Recognition of a NurA domain-containing protein by an antibody Fv

The site on this NurA domain-containing protein from Thermoproteota mixes charged and nonpolar side chains along exposed strands, with loops and the end of the chain nearby. An antibody must cover its hydrocarbon surface without burying charges or backbone groups unpartnered. All structures and outcomes described here were computed, not measured.

Target: MLTRPPRIKVLEALGSIADGRIREVEPNVAVVTSSTGERQYLVYVDPEKGVAYSDDNGTKYRGYVGYPIIALLMLKGYLPFDKRIADALAGIPWKRLNEKFKRYAIVEKIVKREAAKKGVKPSEIDSYVRIVMNRLSELRLRYVEPPRSLRS

Starting Fv: VH: EVQLVESGGDLVKPGGSLKLSCAASGFTNGFILISWVRQTPDKRLEWVATILPIGGLTYYPDTVKGRFTISRDNAKNTLYLQMSSLKSEDTAMYYCTRLLLKIVGKKKLSGYWGQGTSVTVSS VL: NIMMTQSPSSLAVSAGEKVTMNCKSSQSLTLSNNTINYLAWYQQKPGQSPKLLIYWASNRASGVPDRFTGSGSGTDFTLTISSVQTEDLAVYYCHQDLKLRWTTFGGGTKLEIK

Co-folded model of the target and the binder:
């Protein structure tokens, strides 16, 4: 069972959509490009079977629902998507911020400050993240290897 | 600077086989989404194969499915198109191209094409 | 699969004139939860490979002059050249990649300069 992600991963998922970094391949399959462009993640979700896959580090090595999975679930309508908040999160250098500050709480504060410059209040982000996290826990996703036809 | 160089085009008889190569350089690590697109003598562009950068998934239109195979050798940064059961309709300039995929930041756009390699299928 | 139809198939204009060409897709080229239109325009000059001109319907690629403007959304797209230069002689193709597994090109619009 994949566990609850850090809060920031909901914002990273919105950012990936706003940046055009998630690209659908098939209905349940996407490729997500990292914020630096250096990595790609294969993403598979089947919420009706209660399963998901991504080869991002959070999902693969930490066992939580990584942002690539969250992003595909948003695109498919299983999680709420807020376009105005997403647009305010475009262009954020997530990898650089996470590596520089090493604390998600600090990165979240910086990101909220940038979003506020674009008219999105921190309280709007908090309310949205709460709703997404509650919906995500209801999906009860297990980590599974993708079907053989999707594996390299 | 991203560069794609195709090679291996030739004159072949109907029913023959041919293997095209695409040498890629200048890519950032870990991402290459490469397709083969052909341009027929009437200047129409037709997509013929895609291989995803991860997962090894390949896709083809019905016009070439079962006859063409795309593959990649990551150690050589090289993309291949193995063509078999060639028909006169396969006569074209074959390009490898990186599909449009926007990367965050202003410099990581797709849309790179090689110069092409010419394939002629004629008796 | 997604069909792409371009019009006109060809046109000839004098340098300095405004040119408009159209591209229509058989289904919407946007994802339901954002406004990105996965439509590109390519320019192919005689003897050259296609070059990316416009991506996501309206964004100019690096180095493309601002006389080139892409517009439209959903299924209907337009490329406009505000003041045609002699070096704009080319065939222009629209291209969709809504999903990475299938891509399609329009039949092209040939632009000639009188």
């Amino acid at each position: 069972m994949l566990t609850r992600p850090p809060r920031i991963k909901v914002l990273e998922a919105l950012g990936s959509i706003a940046d055009g970094r998630i690209r659908e391949v098939e209905p349940n399959v996407a490729v997500v490009t990292s914020s630096t462009g250096e990595r790609q993640y294969l993403v598979y979700v089947d919420p009706e079977k209660g399963v998901a896959y991504s080869d991002d580090n959070g999902t693969k090595y930490r066992g939580y629902v990584g942002y690539p999975i969250i992003a595909l679930l948003m695109l498919k309508g299983y999680l709420p998507f807020d376009k105005r908040i997403a647009d305010a999160l475009a262009g954020i250098p997530w990898k650089r911020l996470n590596e520089k500050f090493k604390r998600y709480a600090i990165v979240e504060k910086i990101v909220k400050r940038e979003a506020a410059k674009k008219g999105v209040k921190p309280s709007e982000i908090d309310s949205y993240v709460r709703i997404v996290m509650n919906r995500l826990s209801e999906l009860r996703l297990r980590y599974v290897e993708p079907p053989r036809s999707l594996r390299s | 600077e991203v560069q794609l160089v195709e090679s291996g085009g030739d004159l072949v008889k109907p029913g023959g086989s041919l293997k095209l190569s695409c040498a890629a350089s200048g890519f950032t690590n870990g991402f290459i989404l490469i397709s083969w697109v052909r341009q027929t003598p009437d200047k129409r562009l037709e997509w013929v194969a895609t291989i995803l950068p991860i997962g090894g998934l390949t896709y083809y239109p019905d016009t070439v499915k079962g006859r063409f195979t795309i593959s990649r050798d990551n150690a050589k940064n090289t993309l291949y198109l193995q063509m078999s059961s060639l028909k006169s309709e396969d006569t074209a300039m074959y390009y490898c191209t990186r599909l449009l995929l926007k990367i965050v930041g202003k410099k990581k756009l797709s849309g790179y094409w090689g110069q092409g390699t010419s394939v002629t299928v004629s008796s | 699969n997604i069909m792409m139809t371009q019009s006109p198939s060809s046109l000839a204009v004098s340098a300095g004139e405004k040119v408009t060409m159209n591209c229509k897709s058989s289904q919407s080229l946007t994802l339901s939860n954002n406004t990105i239109n996965y439509l590109a325009w390519y320019q192919q000059k005689p003897g050259q490979s296609p070059k990316l001109l416009i991506y996501w319907a309206s964004n100019r690629a690096s180095g493309v002059p601002d006389r080139f403007t892409g517009s439209g959304s959903g299924t209907d797209f337009t490329l406009t050249i505000s003041s045609v230069q002699t070096e704009d002689l080319a065939v222009y193709y629209c291209h969709q990649d809504l999903k990475l597994r299938w891509t399609t090109f329009g039949g092209g619009t040939k632009l000639e300069i009188k």

Numbering is sequential along each chain. Antibody residues are marked VH or VL, and unmarked residues belong to the target.

1. VL Leu31Tyr changed a CDR-L1 residue that only grazed Glu24. The variant was predicted to perform worse than the starting design. The ring lay against Glu24, but the backbone hydrogen bond between VH Leu100 and Arg23 disappeared, suggesting that the added bulk disturbed neighboring contacts.

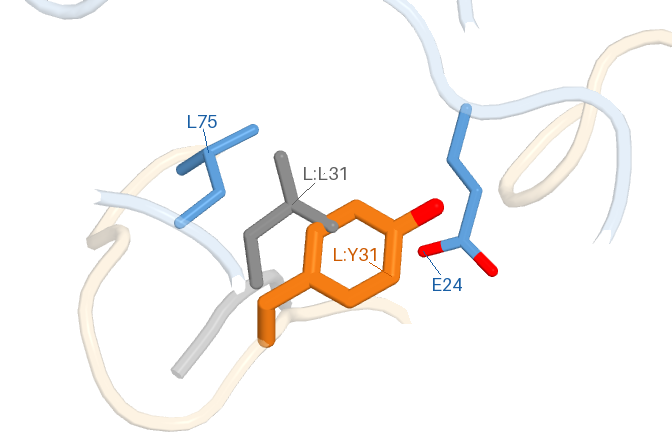
VL Leu31Tyr near Glu24 and Leu75, with the old side chain gray, the new one orange and target residues blue. Throughout, dashed lines are the polar contacts of just the one model drawn; the description keeps to bonds found in a majority of the models.

2. VH Leu57Phe replaced a CDR-H2 leucine that rested on Leu150. The computed effect was a decrease in binding. Phenylalanine reached Pro146 and Arg151 as well, but the Fv moved, losing hydrogen bonds to Arg23 and Met74 while forming others. The ring may have fitted only at the expense of the original alignment.

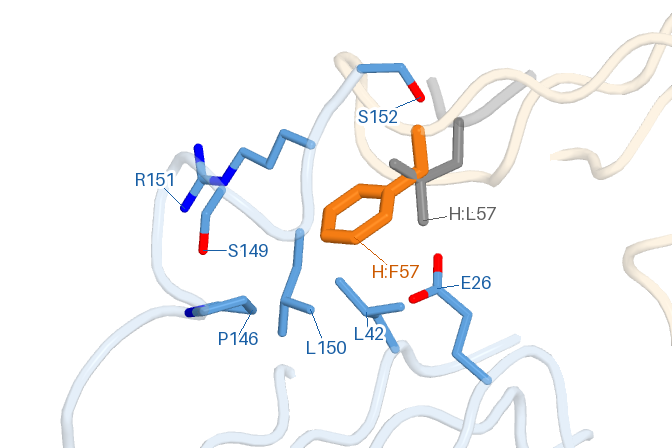
VH Leu57Phe with Pro146, Leu150 and Arg151.

3. VH Gly56Tyr added a side chain where CDR-H2 brushed the terminal Ser152. The variant showed poorer predicted binding. Tyrosine hydrogen-bonded to the Pro146 backbone and met Arg148, while the Fv shifted and CDR-L1 lost contacts with Met74 and Lys83. The loop may depend on glycine's small size or backbone freedom.

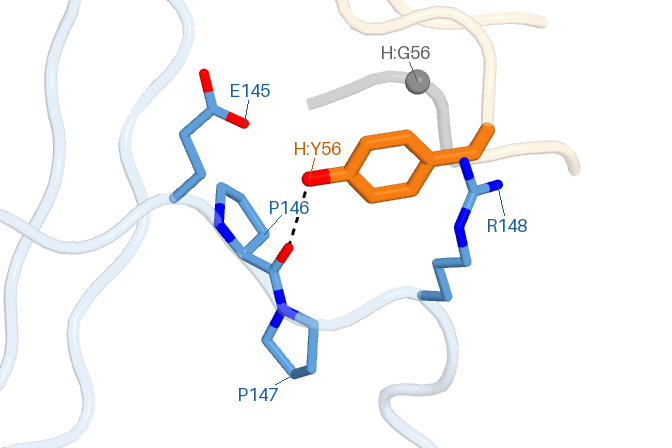
VH Gly56Tyr with Pro146 and Arg148, the old binder laid onto the new pose.

4. VH Thr28Ala shortened a CDR-H1 residue with no persistent target contact. On this prediction, the change would weaken binding. Alanine found no partner either, yet the Fv moved and VL lost contacts with Gly20, Met74 and Lys83. Nothing at the changed position explained this.

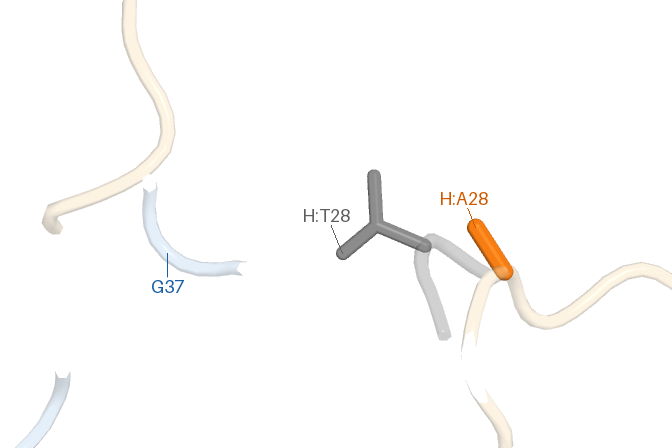
VH Thr28Ala near Gly37.

5. VL Ile36His altered a CDR-L1 residue in marginal contact with Ile17 and Gly20. Predicted binding strength seemed about level with that of the best design so far, and isoleucine was retained. Histidine hydrogen-bonded to the backbone of Ile17 and Ala18, perhaps only repaying the cost of removing water from those groups.

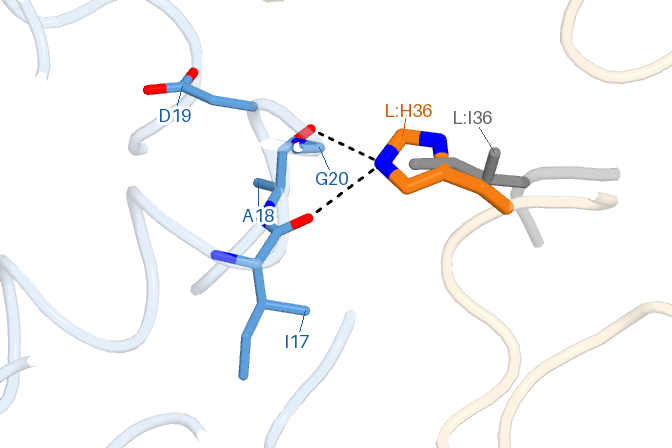
VL Ile36His with Ile17, Ala18 and Gly20.

6. VH Val104Leu lengthened a CDR-H3 side chain that lay against Asp19 and Gly91. Against the target, the modelled variant performed worse than the best design so far. Leucine settled against Arg21 and Ser35 instead, and VH Leu100 lost its hydrogen bond to Arg23. The longer side chain probably seated the loop less well.

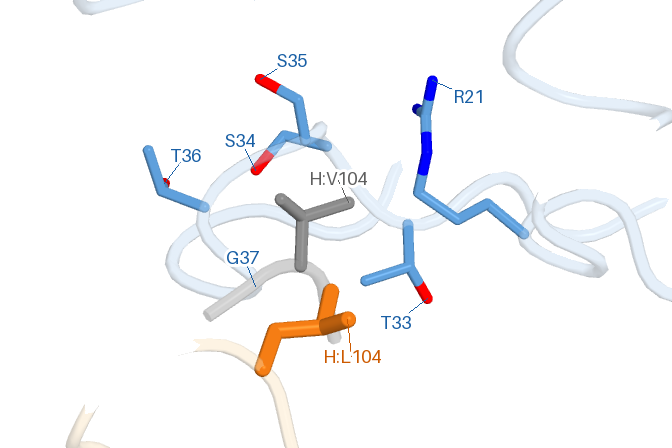
VH Val104Leu with Arg21 and Ser35, the old binder laid onto the new pose.

7. VH Ile54Arg introduced a charge where CDR-H2 covered Gln40, Tyr41 and Leu42. Computed binding hardly changed, and isoleucine stayed. Arginine met Asp55, and the repositioned Fv gained a backbone hydrogen bond between VH Phe31 and Gln40 but lost those to Arg23 and Met74. Gains and losses apparently balanced.

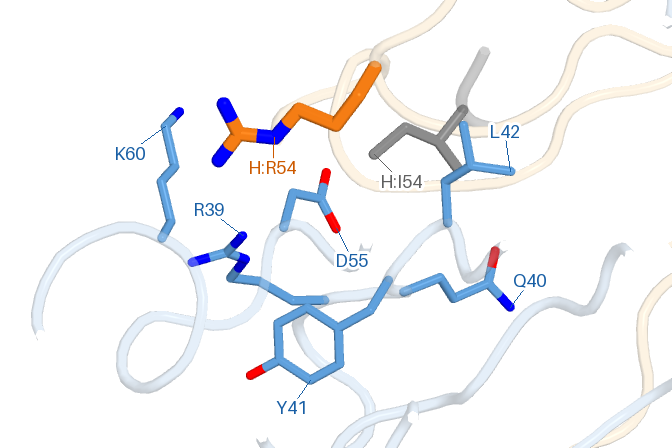
VH Ile54Arg with Gln40, Tyr41, Leu42 and Asp55.

8. VH Leu52Asn exchanged the CDR-H2 leucine on Val25 for an amide of similar size. The variant showed far poorer predicted binding. No reliable arrangement of the complex emerged, so new contacts could not be assigned. A polar group was probably a poor substitute against valine, whose side chain offers no hydrogen bonds.

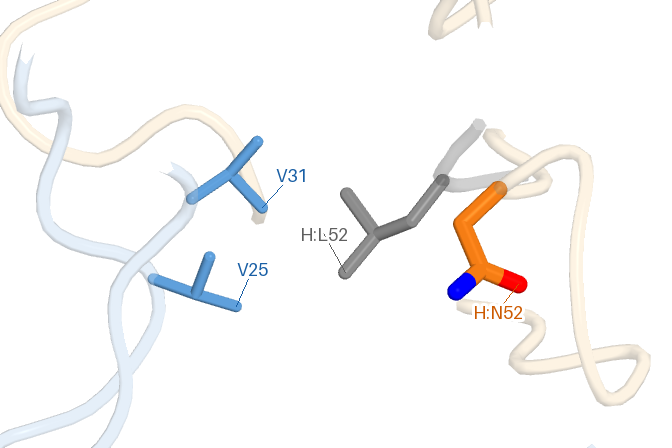
VH Leu52Asn with Val25 and Val31, the variant laid onto the earlier design's pose.

9. VH Tyr59His changed a CDR-H2 residue that touched Val25 and hydrogen-bonded to Glu26. By this calculation, the change would make binding weaker. Histidine still touched Glu26 but lost the bond and the Val25 contact, and the Fv shifted. The shorter ring seemed unable to serve both residues.

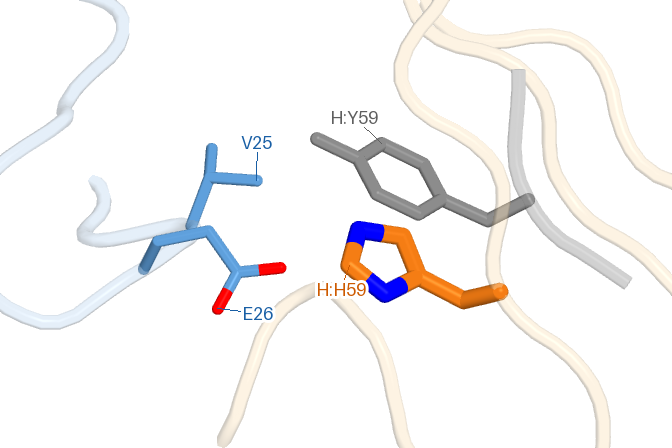
VH Tyr59His with Val25 and Glu26.

10. VL Lys99Arg kept the positive charge of a CDR-L3 residue lying against Glu24. Predicted binding strength appeared higher than for the best design so far, and the change was carried forward. Arginine formed a salt bridge with Glu24 and also touched Val25, while VH Val104 gained a backbone hydrogen bond with Ser35. The broad guanidinium group probably engaged the carboxylate better than lysine's amine had.

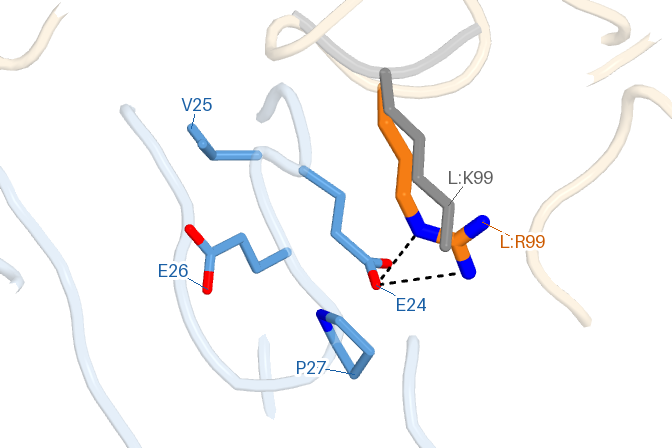
VL Lys99Arg with Glu24 and Val25.

11. VL Arg101Thr, made in this new background, shortened a CDR-L3 residue resting on Val25. The variant was predicted to perform on par with the best design so far and was not adopted. Threonine hydrogen-bonded to the Val25 backbone, suggesting that a small polar side chain could stand in for the long, charged one.

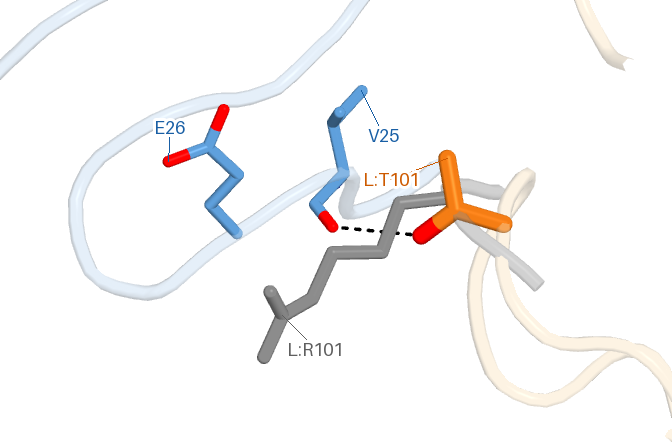
VL Arg101Thr with Val25 and Glu26.

12. VH Gly56Asp placed a carboxylate at the glycine bordering Ser152. The calculated result was a decrease in binding. Aspartate only skimmed Arg151 and Ser152, while VH Gly55 lost its hydrogen bonding to Ser152 and VH Ile54 left Val31. Since tyrosine had also fared worse, the loop probably preferred glycine itself.

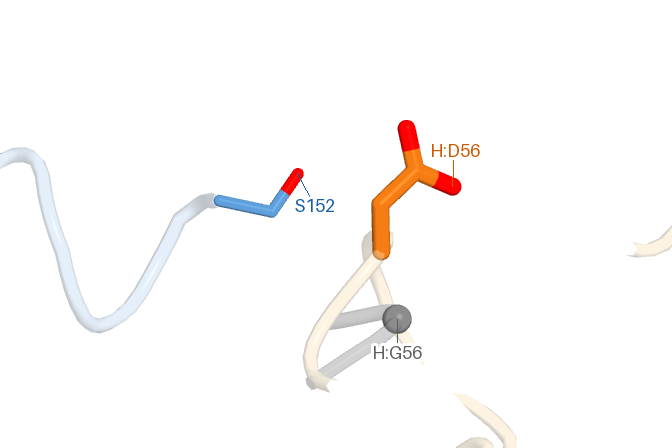
VH Gly56Asp near Ser152.

13. VL Arg101Val substituted a branched hydrocarbon for the arginine on Val25. The variant showed much poorer modelled binding. Valine scarcely reached Val25, the Fv moved, and VH Leu52 slipped from Val25 to Val31. Valine resembles threonine in shape but lacks its hydroxyl, so the position likely needed a hydrogen-bonding side chain.

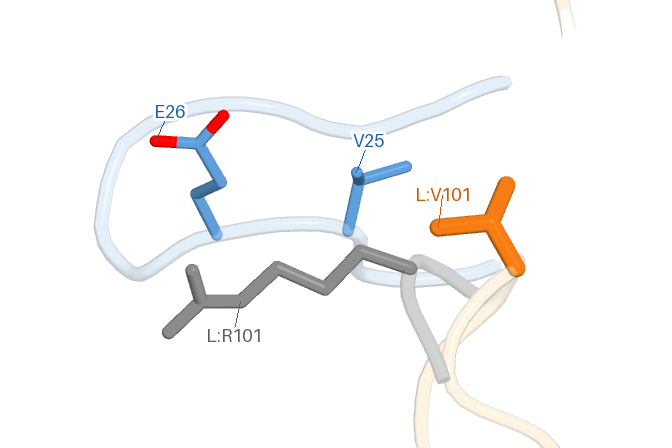
VL Arg101Val with Val25 and Glu26.

14. VL Leu100Ile moved a methyl branch in the CDR-L3 residue that touched Arg23 and Val25 and paired its backbone with that of Glu24. On this prediction, the change would strengthen binding, and it was kept. Isoleucine preserved these contacts and VL Arg99 reached Glu26, although hydrogen bonds to Ser152 and Leu75 were lost. The contacts did not clearly explain the gain, but beta-branching may have favored the extended backbone that strand pairing requires.

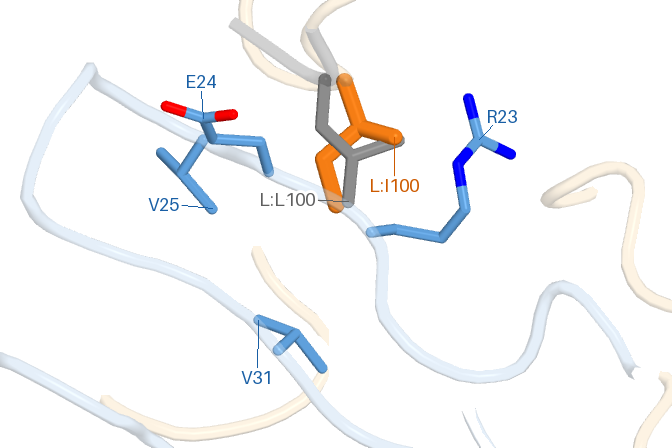
VL Leu100Ile with Arg23, Glu24 and Val25.

The best design overall was VL Lys99Arg/Leu100Ile, which was predicted to bind far better than the starting Fv, through a confidently modelled interface.

Final Fv: VH: EVQLVESGGDLVKPGGSLKLSCAASGFTNGFILISWVRQTPDKRLEWVATILPIGGLTYYPDTVKGRFTISRDNAKNTLYLQMSSLKSEDTAMYYCTRLLLKIVGKKKLSGYWGQGTSVTVSS VL: NIMMTQSPSSLAVSAGEKVTMNCKSSQSLTLSNNTINYLAWYQQKPGQSPKLLIYWASNRASGVPDRFTGSGSGTDFTLTISSVQTEDLAVYYCHQDLRIRWTTFGGGTKLEIK

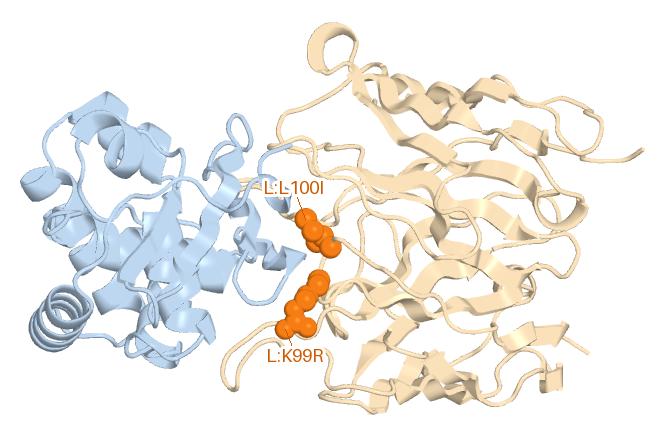
The final complex, with the target pale blue, the Fv pale orange and the side chains that differ from the start as orange spheres.

The predictions favored a binder centered on the target strand from Arg23 to Glu26. In CDR-L3, VL Asp97 supplied an acid for Arg23, VL Arg99 a guanidinium for Glu24, and VL Ile100 a beta-branched hydrocarbon with a backbone paired to the strand. VL position 101 was best served by a side chain able to hydrogen-bond to the Val25 backbone, either arginine or threonine. From CDR-H2, Val25 called for the nonpolar VH Leu52, and Glu26 for the reach and hydroxyl of VH Tyr59.

Around this core, the predictions favored keeping VH Gly56, Thr28 and the compact Val104. They disfavored aromatic rings at VL 31 and VH 57, an amide at VH 52 and valine at VL 101. Additional contacts at the margins brought no predicted benefit, and both gains came from conservative changes facing the central strand.